Client: Which surface of the target does this binder cover?

Consultant: A largely helical face of the DNA-directed RNA polymerase sigma-70 factor from Parapedobacter, where nonpolar patches lie among charged side chains. The structures are predicted, and every verdict on binding is computed from them rather than measured.

Client: The target sequence is: MSSDCTITDAELVVDLCNGDSNAFSEIYRRYAESIYLLLRKKIGCREEAKDIAQEIFASLWQKRQTLPTDTCVSAYLFAAAKYRVINYMAHQKVCGTALQDLSKRLHAGVPATDHLVRERNLSEVIETAVSDLPEKMQVIFRMSRHEQLTHKEIAENLNLSETTVKKQVANALKILKPKIGLQ

The starting minibinder, 64 residues long, is: SKALEPPYKGMKKDLRIIAKELRKQGLSISETLREVIRVIYYVLPDVPEDIKNDFIKDTIEYLL

Predicted structure:
Amino acid sequence: MSSDCTITDAELVVDLCNGDSNAFSEIYRRYAESIYLLLRKKIGCREEAKDIAQEIFASLWQKRQTLPTDTCVSAYLFAAAKYRVINYMAHQKVCGTALQDLSKRLHAGVPATDHLVRERNLSEVIETAVSDLPEKMQVIFRMSRHEQLTHKEIAENLNLSETTVKKQVANALKILKPKIGLQ
Amino acid sequence: SKALEPPYKGMKKDLRIIAKELRKQGLSISETLREVIRVIYYVLPDVPEDIKNDFIKDTIEYLL
């Protein structure tokens, strides 16, 4: 038994926006496996990838009436999947292994020479800029940002006023932001 | 309303959460930035570079 109806994605989106459940089912049939495979590759957990894929399609159905009729549904679905990977990683505190697993795959990973050079260069720019700060300001800035001490804790450690610490951090930011292209 | 870009609307917030968690695990600012850049390029390789740069700059602003 074969079904060879070749309705375009553009036609399916119009029908989906009008509440056609058959158009939704066809979109699901076309894209569900690809979306699942992307999610599973990126997050490495079969059951969570399956759940997130179902949520993406449920959300598409739920939002069908606000979706522009000229939407490229494949681009929408793959963008939604990529967002869910980052959202999953951001909220994986409940399931702490996902971020650790992703970090291992990134390090073991697929080399992309451009981004590796870029990440090294940008990190070097930031470290150079911090190292070029006046010595006292540099110490205070590193304690605030690297050791994550409060201004009060820094003040106590360095025998300074809290006002002096706040001023030194603010001055460090004024020096750093232009050097790394921030406004 | 036009099709809003869902991955861009919440993306900066979630990248800052990732950066915060990495900092909590003990990574330096530079180490955290490297990991966030790797996440961006691994997950979003086909996103335009100017958009990736905007995400990176937002993460740097958070870390500073």

How do they meet?

Consultant: The binder's first helix follows the target from A79 to A90. Its second reaches target V85, I86, L106 and E119, while its third helix and tail meet target F141, R145 and I180.

Client: Would E21D with L64K likely compromise the binder's hold?

Consultant: Yes, the predicted hold is far weaker. Binder E21, in helix 1, has no stable partner, but the terminal L64 rests against target F141 and hydrogen-bonds through its backbone to R145. The mutant cannot be placed reliably. Lysine may sit poorly beside an aromatic ring and a positive charge, though the two mutations are not separated. The starting design remains the current lead.

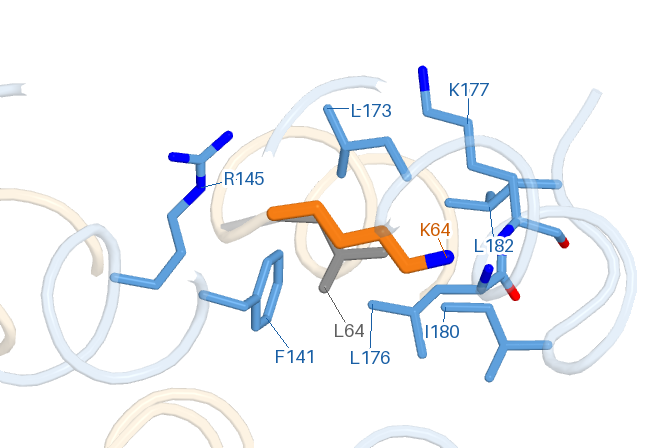
L64K is overlaid on the earlier pose near target F141, R145 and I180, with the old side chain gray, the new one orange and target residues blue. Each close-up shows one of several predicted models, with close polar atoms joined by dashes; the discussion ignores those that don't recur across predictions.

Client: What happens to binding if we go with D50E?

Consultant: Predicted binding is roughly unchanged. Neither acid at this helix 3 position keeps contact with the target, so the extra length presumably has little to offer. The mutation is not kept.

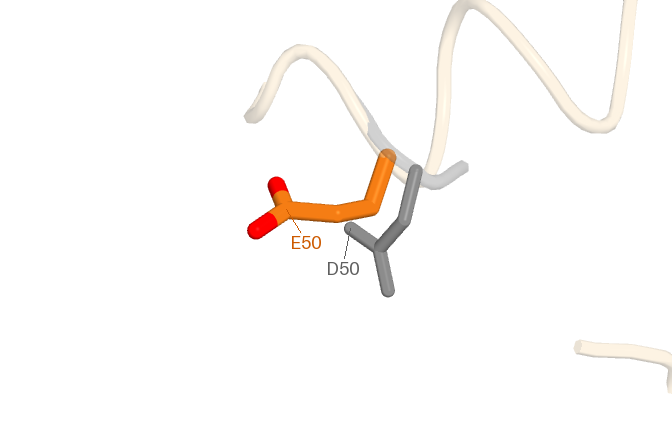
D50E is shown with no target residue close enough to draw.

Client: In your opinion, do S1L and I17L push affinity up or down?

Consultant: Neither, by the prediction. At the binder's tip, S1 grazes target P68, and leucine finds no lasting contact. In helix 1, I17 lies against target A90; leucine also reaches H91, apparently to little effect. The current lead stays.

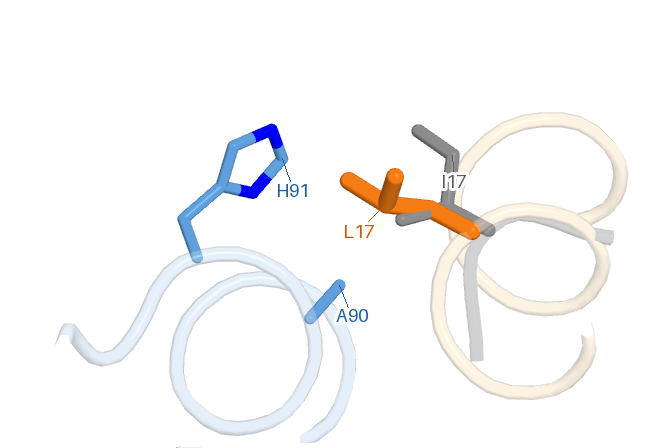
I17L is shown beside target A90 and H91.

Client: Can you tell me how binding shifts, if at all, with A3V, I17W and L33V?

Consultant: It is predicted to shift downward. In helix 1, binder A3 brushes target P68 and I17 meets A90; in helix 2, L33 meets target L122. The mutant's placement is uncertain. Tryptophan might crowd its site, or valine might fall short of L122, but neither can be singled out. All three are dropped.

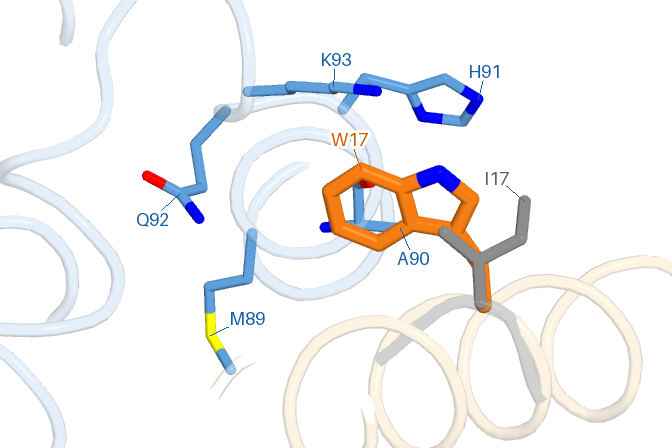
I17W is overlaid on the earlier pose near target M89, A90 and H91.

Client: In which direction does P6E push binding?

Consultant: Nowhere much; computed binding stays put. Binder P6, in helix 1, only skims target Y83, and glutamate has no regular partner. Binder I37 gains contact with target L122, without evident benefit. P6E is left behind.

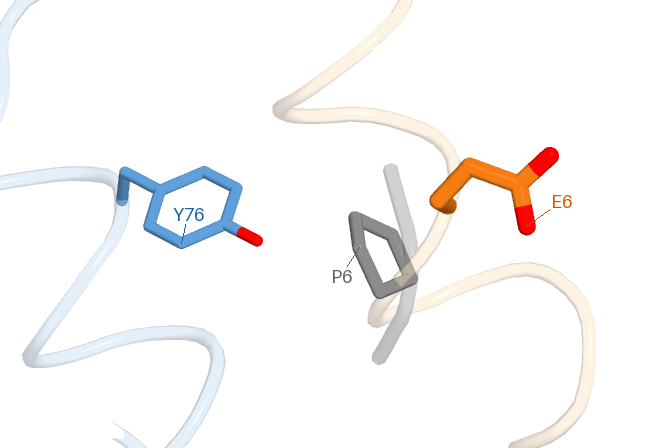
P6E is shown near target Y76.

Client: Does L63E weaken or strengthen the grip?

Consultant: It greatly weakens the predicted grip and is discarded. Binder L63, in helix 3, hardly reaches target R145, and the mutant has no dependable docking position. That faint contact does not explain the loss; perhaps leucine supports the binder's own fold.

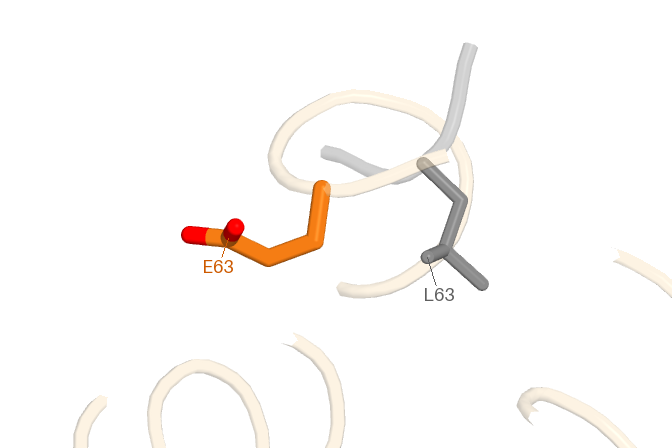
L63E is overlaid on the earlier pose, with no target residue close enough to draw.

Client: Is V43D likely to compromise the hold?

Consultant: Yes, severely, according to the prediction. Binder V43, in helix 2, nestles against target V85 and I86, and with aspartate no convincing complex emerges. Burying a charge against those nonpolar side chains probably costs too much. Valine stays.

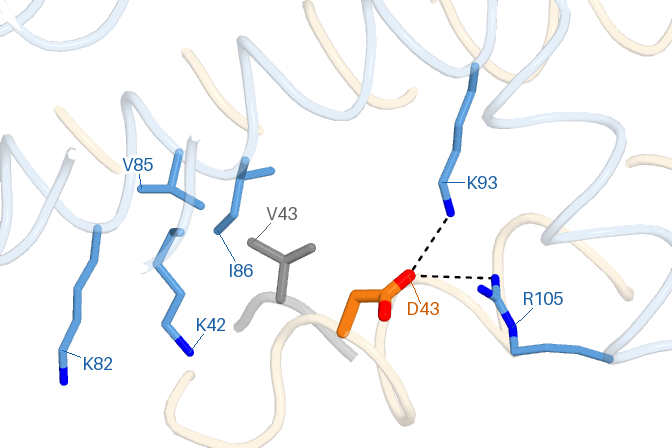
V43D is shown near target K82, V85 and I86.

Client: What happens to binding with D14E?

Consultant: Predicted binding improves. Binder D14, in helix 1, hydrogen-bonds to target Y83 and N87. Glutamate keeps the N87 bond, adds one to H91, and lies against Y83 and I86. Its extra methylene seems to supply both reach and nonpolar contact. Binder L4, M11 and Y42 also pick up target T71, K82 and M89, respectively. This mutant becomes the current lead.

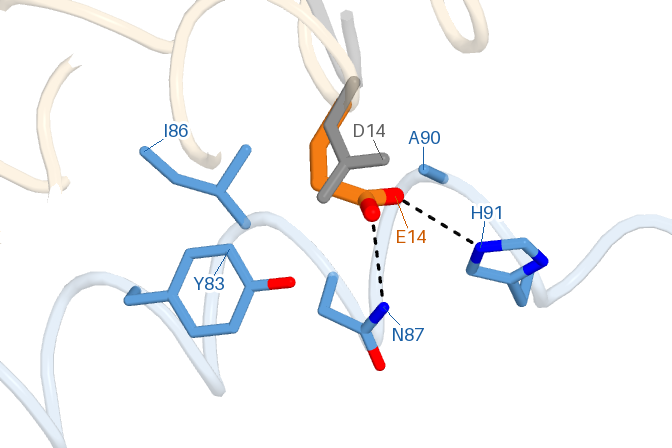
D14E is shown with target Y83, I86, N87 and H91.

Client: Do you expect P7F to push affinity up or down?

Consultant: Far down, as modelled. Binder P7, in helix 1, fits against target A79 and Y83, while the mutant cannot be positioned with confidence. The larger ring may be hard to accommodate in this particular sequence, but the contacts do not settle why. The current lead stands.

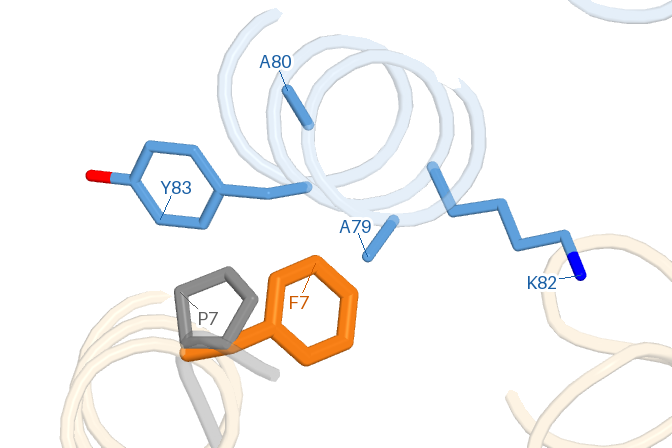
P7F is overlaid on the earlier pose near target A79, A80 and Y83.

Client: How does binding shift, if at all, with S30N, R38G and K57E?

Consultant: The predicted shift is downward. In helix 2, glycine gives up R38's hydrogen bond to target H107 and salt bridge to E119, while position 30 stays marginal. In helix 3, E57 keeps contact with target L182 and gains a salt bridge to K177. Binder L4, P7 and L64 also lose some contacts. The losses may outweigh the new bridge, but no mutation is isolated, and none is kept.

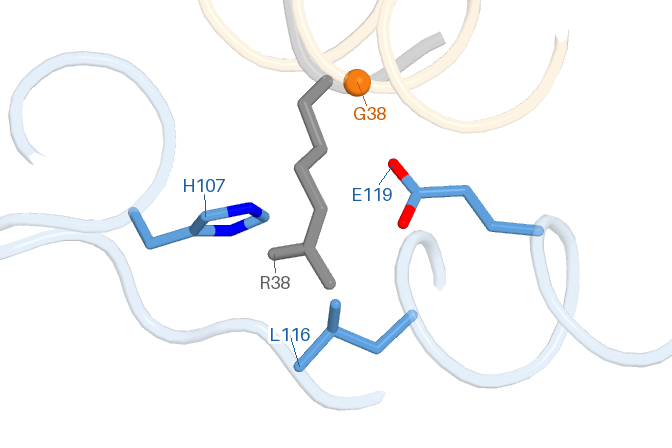
R38G is shown near target H107, L116 and E119.

Client: In which direction do P7F and I60E together push binding?

Consultant: Upward, in the prediction. Binder F7 keeps proline's partners, target A79 and Y83, and adds Y76 and A80. In helix 3, position 60 trades target I180 and L182 for L122, and binder L4 moves from target T71 to A75 and A79. Since P7F alone fares badly on the same lead, I60E may allow a shift that makes room for the ring. What I60E does by itself is unknown. Both join the current lead.

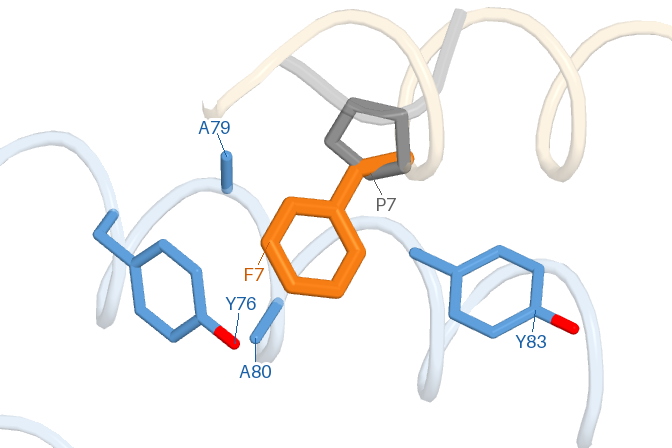
P7F is shown with target Y76, A79, A80 and Y83.

Client: Does E14L weaken or strengthen the grip?

Consultant: It weakens the modelled grip. Leucine keeps glutamate's contacts with target Y83, I86, N87 and A90, but cannot form its hydrogen bonds to N87 and H91. Binder M11 also loses target A79. Those bonds appear to matter, so E14 stays.

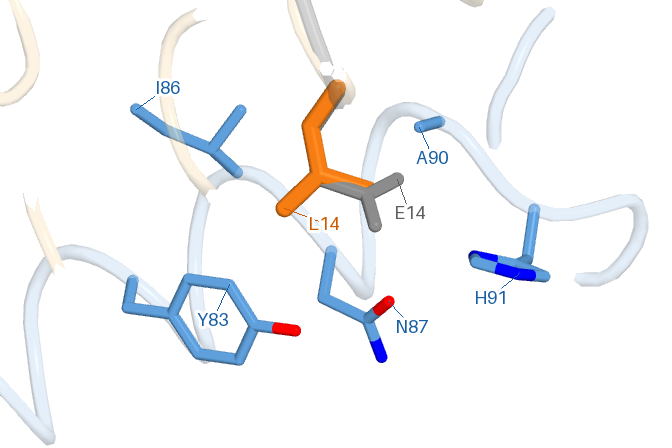
E14L is shown near target Y83, N87 and H91, with the old binder overlaid on the new pose.

Client: Would L44K likely compromise the hold?

Consultant: Yes, the expected hold is much weaker. Binder L44, in the loop after helix 2, leans on target K82, and the mutant has no trustworthy placement. Lysine beside lysine plausibly replaces that contact with repulsion. Leucine is retained.

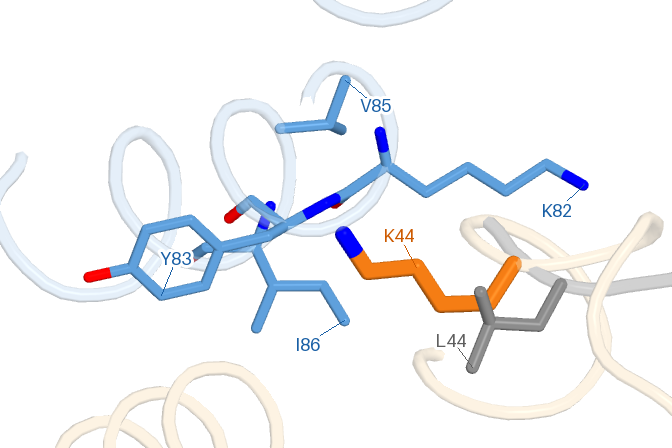
L44K is overlaid on the earlier pose near target K82, V85 and I86.

Client: What happens if we go with E35Q and Y41R?

Consultant: Predicted binding gets far weaker. In helix 2, E35 just reaches target L106 and H107, while Y41 rests against target R118 and hydrogen-bonds to it. The mutant docks differently: Q35 bonds to the backbone of target D70 and C72, and R41 has no consistent partner. Repulsion between R41 and target R118 is one possible cause, though the mutations are not separated. Neither is kept.

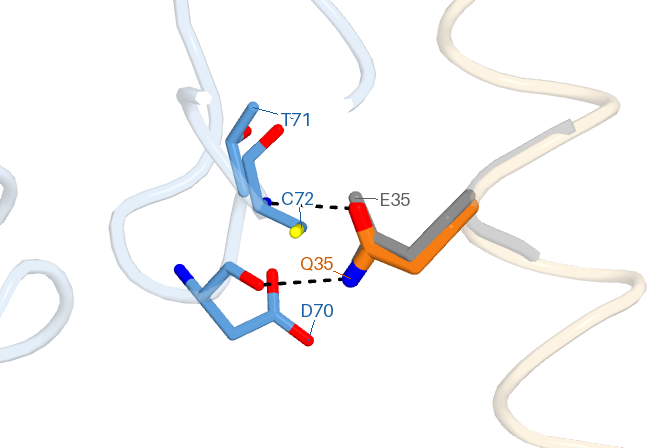
E35Q is shown near target D70, T71 and C72, with the old binder overlaid on the new pose.

Client: Would you say E21N, R34K and R38N push affinity up or down?

Consultant: Up, as computed. In helix 1, N21 hydrogen-bonds to the backbone of target A90, where E21 has no lasting contact. In helix 2, K34 meets target E119 more lightly than R34 does, and N38 keeps target L106 but gives up H107 and H115. Binder I37 regains target E119, while I56 loses R118. The new hydrogen bond may help, but the credit belongs to the set, which is carried forward.

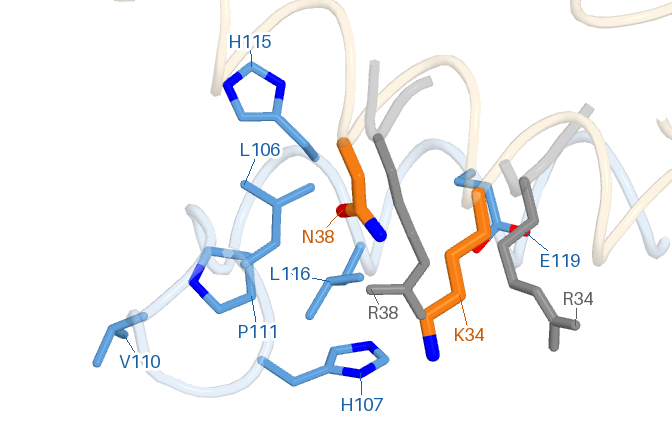
R38N and R34K are shown near target L106, H107, L116 and E119.

Client: Which design is best overall?

Consultant: The one carrying P7F, D14E, E21N, R34K, R38N and I60E. It is predicted to bind far better than the start, with a confidently modelled interface.

Its sequence is: SKALEPFYKGMKKELRIIAKNLRKQGLSISETLKEVINVIYYVLPDVPEDIKNDFIKDTEEYLL

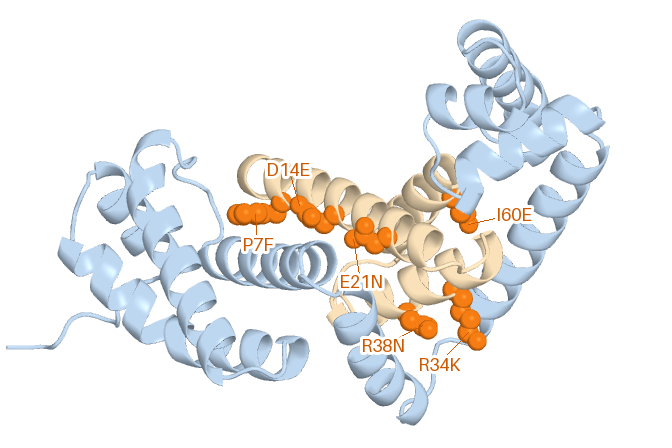
The whole final complex is shown with the target pale blue, the binder pale orange and side chains that differ from the start as orange spheres.

Client: What does this target want from a binder?

Consultant: The predictions favor nonpolar side chains along the target helix from Y76 to A90, supplied by binder F7, M11, L15, I18, V43 and L44. Phenylalanine at 7 is favored only alongside E60. At binder position 14 they prefer glutamate, which reaches both target N87 and H91, over aspartate or leucine. They also favor N21, K34 and N38 as a group, so arginine at 38 appears dispensable.

They disfavor aspartate at binder position 43, lysine at 44 and glutamate at 63, each a charge in place of a nonpolar side chain. More tentatively, since the evidence comes from combined mutations, they favor keeping binder L33, Y41 and L64, and avoiding tryptophan at 17 and glycine at 38.